Substitutions at the interface of a minibinder for a PadR-like regulator

The target is a transcriptional regulator of the PadR-like family from Actinomycetota, and the sequence used may represent one domain of the protein. The binding site spans a helical surface and an adjoining pair of strands joined by a glycine-rich loop. It offers tyrosine and tryptophan rings, exposed backbone and several basic side chains.

Target sequence: MTNEDRRPVWLRGVLDFCLLALLADGEAYGYELARRLEEHGLGTVPGGSLYPALLRREKLGHLRAEWRAGEGGPGRKYYAITPTGRAALEREAVAWRGFAAGVEATITGVAAR

Starting binder, 68 residues: SKFEKYVSKLKELFPKLTEEQIEEIVSDVLEDLEENKDDDPDFGASDEEIVIDMLFDFAMDFLAKQNQ

Predicted starting complex, target first:
Amino acid sequence: MTNEDRRPVWLRGVLDFCLLALLADGEAYGYELARRLEEHGLGTVPGGSLYPALLRREKLGHLRAEWRAGEGGPGRKYYAITPTGRAALEREAVAWRGFAAGVEATITGVAAR
Amino acid sequence: SKFEKYVSKLKELFPKLTEEQIEEIVSDVLEDLEENKDDDPDFGASDEEIVIDMLFDFAMDFLAKQNQ
């Protein structure tokens, strides 16, 4: 039997929400956010998934971006959560906790066996 | 080509990187984007902006690692 890592499939639907949550604790650049997601056990997050998710939230006004000059080069984009983003995060976290509890309840019988 | 366009852009903006390093960064970014393009159905409208954001992040990270 081949074991597949399902985390990329599951993460696809919640990636931008997770990024917003990380940014509530402080601003960061994209590569840093990918590292933090991996540290939380969510698997390797490719840039082709990460950066479009950040742009989506920026266009919604949940994040703002600022280019910062860096050592040895022109710099990189840093993201920060906005007040609108914090409000969205709070609402979405409540909804997510309810959904996640439902998933756990559904699979509890499998784990008890 | 997209590859040549982005290589030229990074050569101008990151003089401390070699051409070989720049070509590797551009290749990696474009491959990553192609492999994951289905994750965002609206990606096409913002392709250039996303590519630039990734290229700069990858290049800046590359420079930071050279100083370690």

All structures and outcomes described here come from computational prediction, and none has been measured. Each step makes substitutions in the template, the best binder found up to that point, and is judged against it.

Step 1, M54V/F58L, is predicted to weaken binding greatly. Both positions lie in the binder's third helix, where M54 rests on target G47 and Y51 and F58 only grazes target Y31. The variant cannot be placed reliably on the target. Short, branched valine may fail to reach the surface that methionine covers, though F58L could contribute.

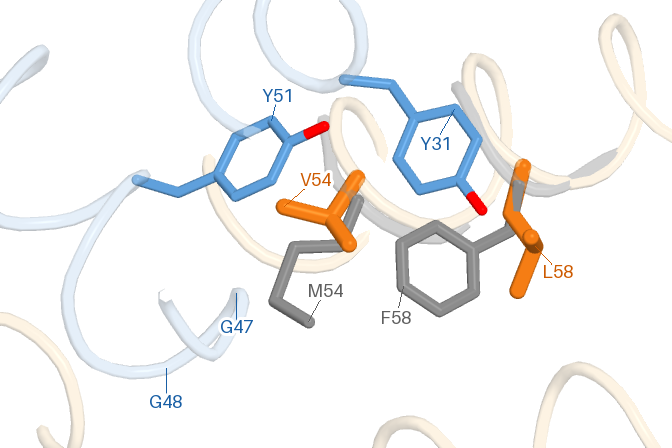
M54V/F58L laid onto the template's pose near target Y31, G47, G48 and Y51, with old side chains gray, new ones orange and target residues blue. Here and below, any dashes link polar atoms that lie close in one sampled model; the text goes by what most predictions agree on, which may be fewer bonds.

In step 2, M54I/D61E, the modelled interface deteriorates severely. The template's D61 lies against target Y31, but no dependable pose shows where the longer glutamate goes. The change shared with step 1 is a β-branched residue at 54, which suggests that such shapes fit poorly against target G47 and Y51.

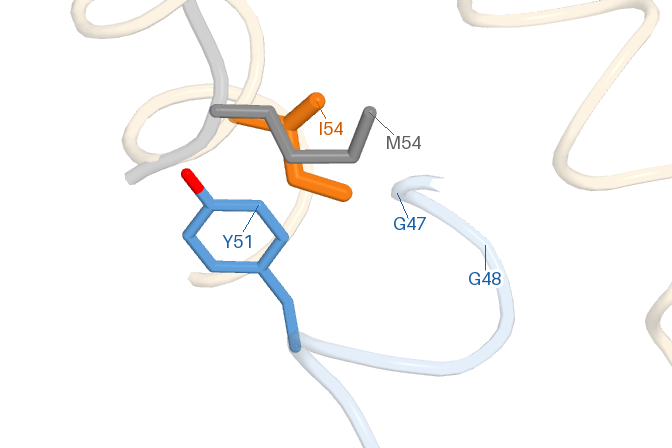
M54I beside target G47, G48 and Y51.

With D53L/D57M, step 3 is predicted to bind far more weakly. In the template's third helix, D53 forms a salt bridge with target K77. D57 forms one with target R76 and hydrogen-bonds to target Y51 and the backbone of G30 and Y31. Hydrophobic side chains cannot supply these interactions, which may be why no credible pose emerges.

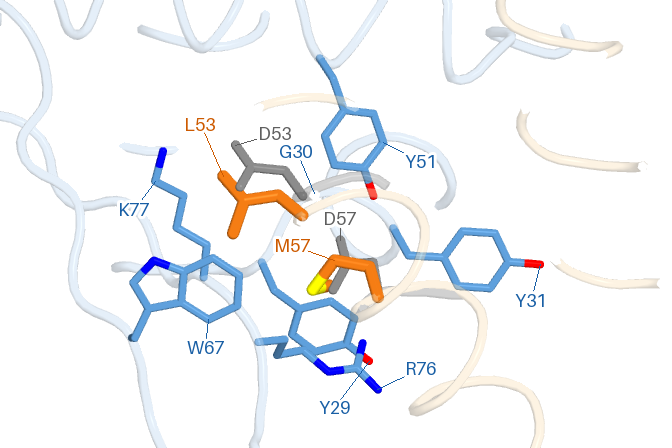
D53L/D57M laid onto the template's pose near target G30, Y31, Y51, R76 and K77.

Step 4 introduces D57A/M60Q and is predicted to bind worse. Alanine touches target Y51 but loses the aspartate's polar network. Binder M60, which lies along the target's glycine-rich loop and R76, gives way to a glutamine that hydrogen-bonds to the backbone of target P74 and G75. These bonds apparently do not compensate for the losses.

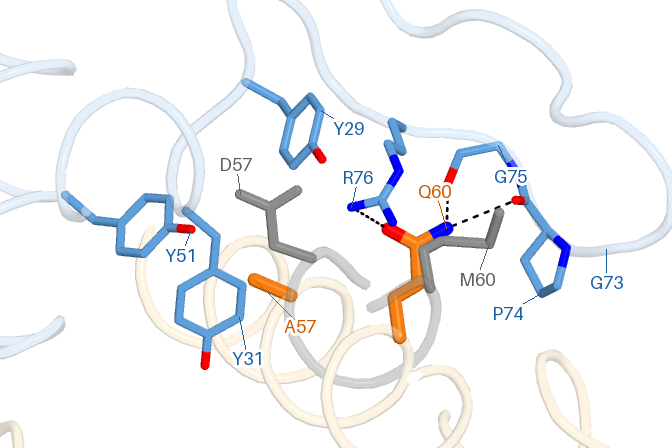
D57A/M60Q with target Y31, Y51, P74, G75 and R76.

For D53R/D57E/M60F in step 5, predicted binding weakens sharply, and the pose is uncertain. Arginine brings positive charge toward target K77, glutamate lengthens a closely coordinated side chain, and phenylalanine adds bulk beside the target loop. Any of these could be responsible.

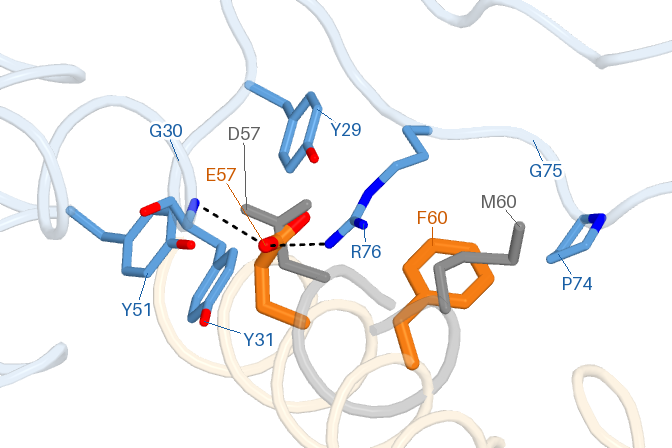
D57E/M60F near target Y31, Y51, P74, G75 and R76.

Step 6, L13F/E49D, leaves predicted binding essentially unchanged. Phenylalanine in the binder's first helix meets target P74, as leucine does. The shorter aspartate at 49 loses contact with target L55 and the salt bridge to K77, but also escapes the like charge of target E58, so the effects may offset each other. The template is retained.

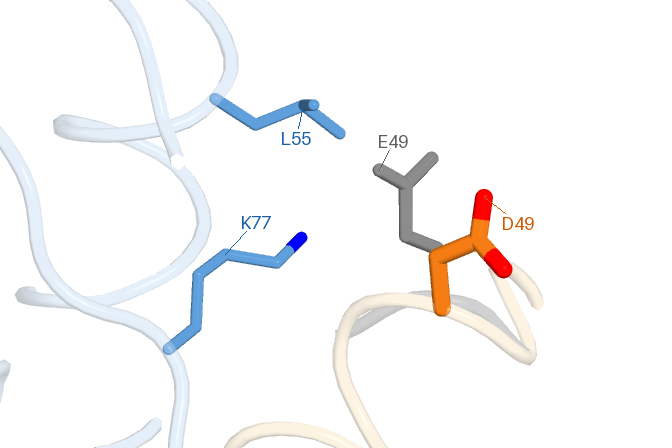
E49D near target L55 and K77.

The modelled interface deteriorates with I50V/M54L/M60Q in step 7. Binder V50 still meets target P52 and L55 and adds Y51, L54 keeps methionine's partners, and Q60 hydrogen-bonds to the backbone of target G75. Elsewhere, binder D57 loses its bond to the backbone of target Y31, and binder L13 and D32 lose some packing. Small changes in shape may shift the whole helix.

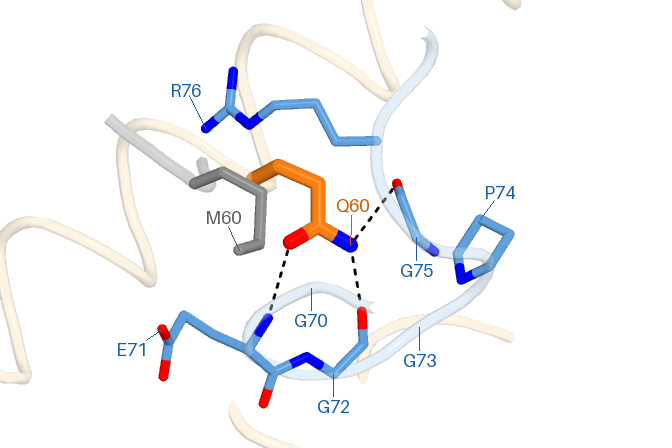
M60Q beside the target segment from G70 to R76.

Step 8, L13E/F58M, is predicted to strengthen binding and becomes the template. Binder E13 has only a faint contact with target P74, and M58 has no persistent partner, so the contacts do not explain the gain. An added acid might suit this basic site from a distance.

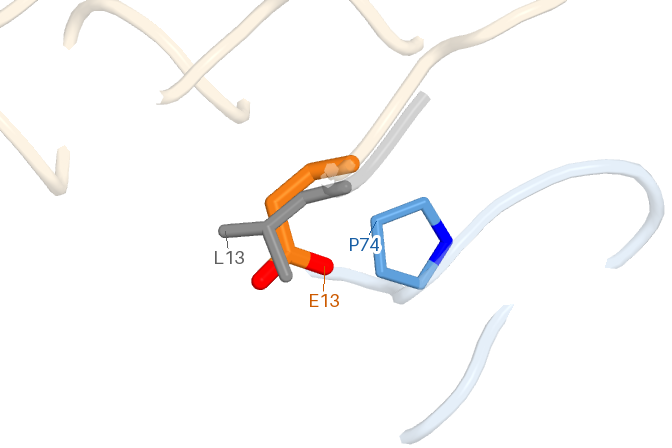
L13E beside target P74.

L33Q/N36G, in the binder's second helix, makes little predicted difference in step 9 and is not kept. Q33 loosens the contact with target G48, while G36 exchanges packing on target P46 and G48 for a backbone hydrogen bond to S49. This edge of the interface seems to accept alternative arrangements.

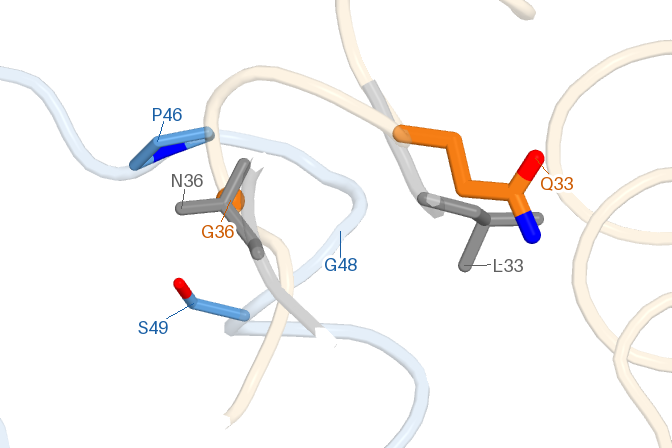
L33Q/N36G with target P46, G48 and S49.

Step 10 makes D42Y/L63Q, which is predicted to weaken binding. Tyrosine in the binder loop ahead of the third helix removes a salt bridge to target R56 without finding a stable contact, and binder D40 loses its bridge to R56 as well. Q63 gains a hydrogen bond to the backbone of target G72, where leucine has only a light contact. The loss of both acidic partners for R56 is a plausible cause.

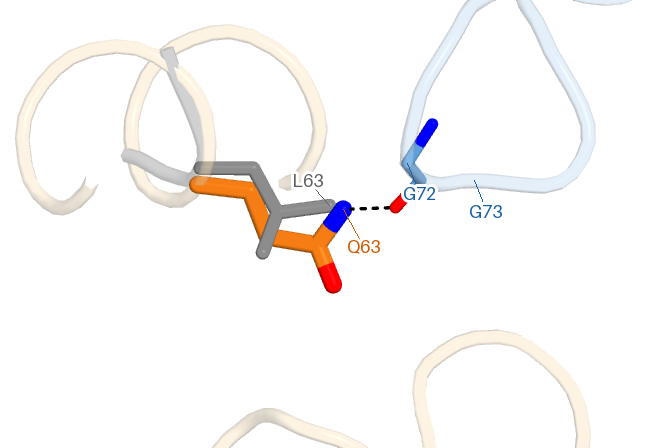
L63Q beside target G72 and G73.

The step 11 variant, I50F/D57W, is predicted to bind much worse. It yields no trustworthy pose. Phenylalanine may crowd target P52 and L55, where isoleucine fits, and tryptophan puts a large uncharged ring into the polar site between target Y31, Y51 and R76.

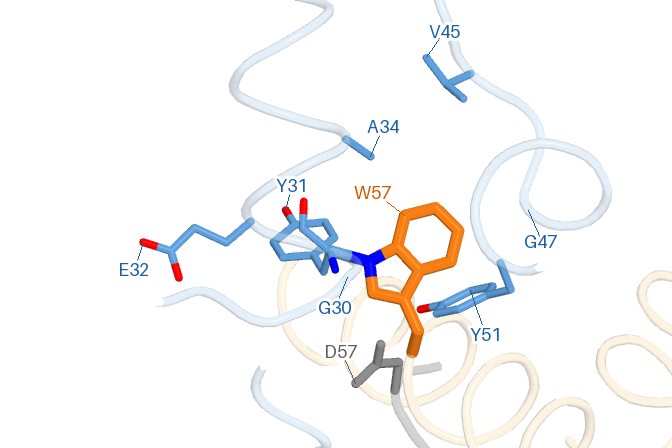
D57W among target G30, Y31, G47 and Y51.

In step 12, D40A/D53P/F56Y, the modelled interface improves, and the variant becomes the template. Binder A40 stays on target P52 but gives up the bridge to R56. P53 likewise gives up the bridge to target K77, yet still packs on Y51 and K77 and now reaches W67. Y56 keeps phenylalanine's contacts with target W67 and P74, and binder E49 switches its salt bridge from target K77 to K59. Proline usually strains a helix, but its compact ring may suit this aromatic patch. The individual contributions cannot be separated.

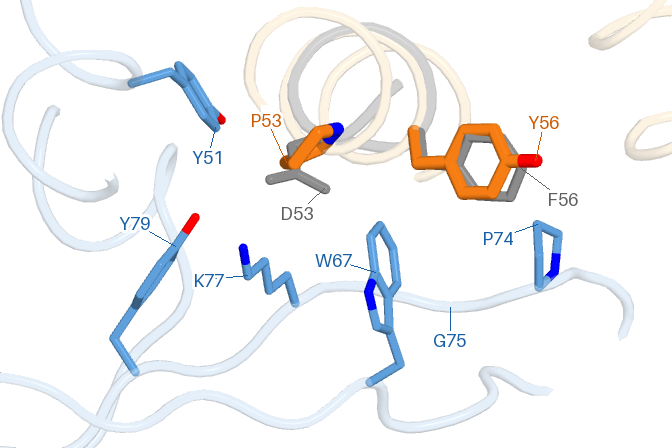
D53P/F56Y with target Y51, W67, P74 and K77.

Predicted binding weakens greatly with D57Q/M60Q in step 13. Binder Q57 still hydrogen-bonds to target Y51 and the backbone of Y31, but loses the salt bridge to R76 and the bond to G30. Q60 bonds to the backbone of target E71, G73 and P74. Hydrogen bonding alone thus appears a poor replacement for the aspartate at 57.

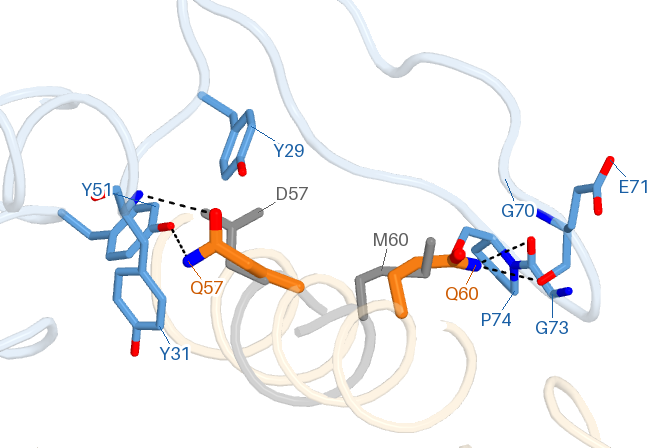
D57Q/M60Q with target Y31, Y51, E71, G73 and P74.

Step 14, D38E/D61G, is predicted to bind about as well as the template, which stands. Glutamate at the end of the binder's second helix reaches target R12, forming a salt bridge that aspartate does not. Glycine at 61 gives up a bridge to target R76. The gain and loss may cancel.

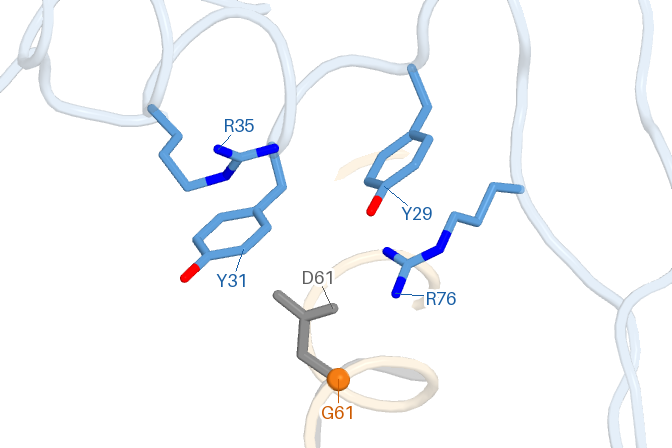
D61G near target Y29, Y31, R35 and R76.

With E48P/M60Q, step 15 is predicted to bind more tightly and is carried forward. Binder position 48 makes no lasting target contact before or after, but lies near the start of the third helix, where proline can favor the helical backbone. Q60 trades some of methionine's loop packing for a hydrogen bond to the backbone of target P74, and binder D42 and F43 engage target R56 and P52, respectively. The earlier setbacks involving M60Q may therefore stem from its companions, although the present gain cannot be assigned to it alone.

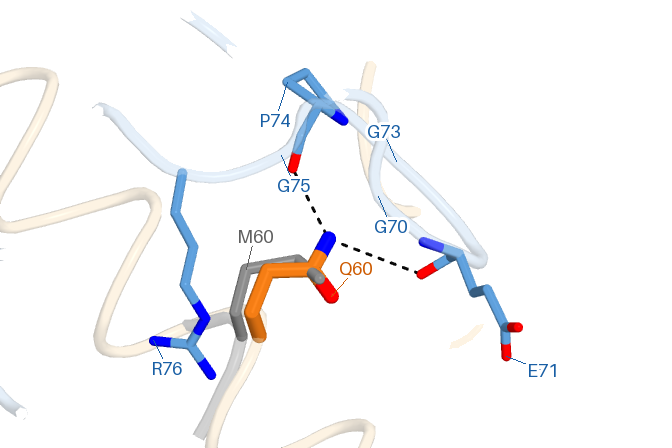
M60Q beside target G73, P74, G75 and R76.

Step 16, F14W/N36Y/D57Q, is predicted to bind far worse. Binder W14 extends phenylalanine's contact with target G73 and P74 to G72, and Y36 keeps asparagine's contacts with target P46 and G48. Q57 merely rests on target Y29 and Y31, without the aspartate's hydrogen bonds or salt bridge, and binder Q60 loses its bond to target P74. As in step 13, replacing D57 is the likeliest cause.

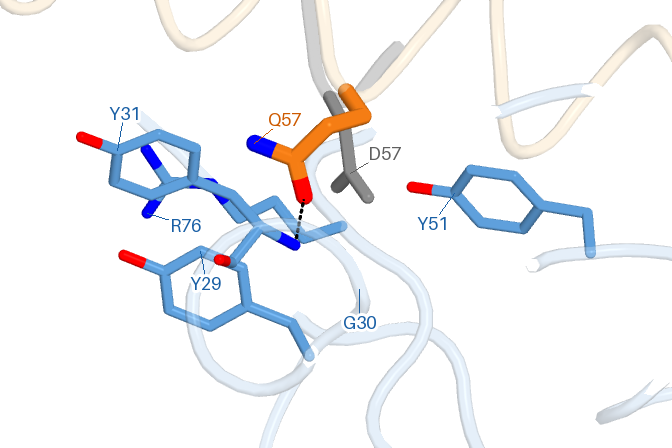
D57Q with target Y29, G30, Y31, Y51 and R76.

The best design overall is that of step 15, carrying L13E/D40A/E48P/D53P/F56Y/F58M/M60Q. It has a confidently modelled interface and is predicted to bind far better than the starting binder.

Final binder: SKFEKYVSKLKEEFPKLTEEQIEEIVSDVLEDLEENKDDAPDFGASDPEIVIPMLYDMAQDFLAKQNQ

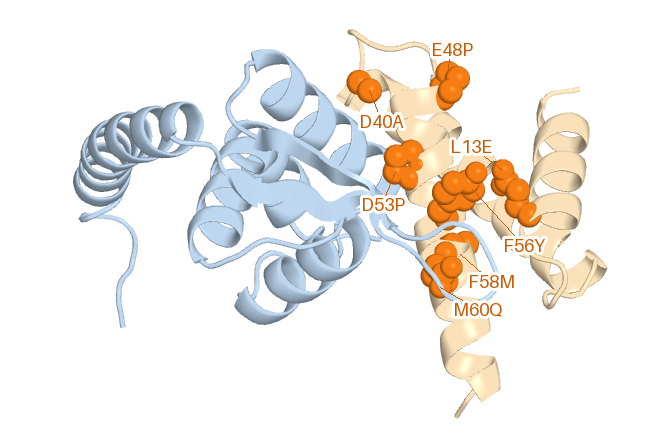
The final complex, with the target pale blue, the binder pale orange and side chains that differ from the start shown as orange spheres.

Against this target, the predictions favor a third helix centered on binder D57, whose short acidic side chain links target Y31, Y51 and R76. Every variant replacing it fares worse, although each carries other substitutions. With the same caveat, they favor methionine at 54 over target G47 and Y51, and isoleucine at 50 over target P52 and L55. The best model also places a compact residue at 53 and an aromatic ring at 56 against target W67, and a hydrogen-bond donor at 60 against the loop backbone. Around this core, binder D39, D42, E49 and D61 pair with target R12, R56, K59 and R76, respectively, though individual outer salt bridges seem exchangeable. The changes to avoid are any lengthening or neutralizing of D57, branched side chains at 54, and probably the removal of every acidic partner from target R56.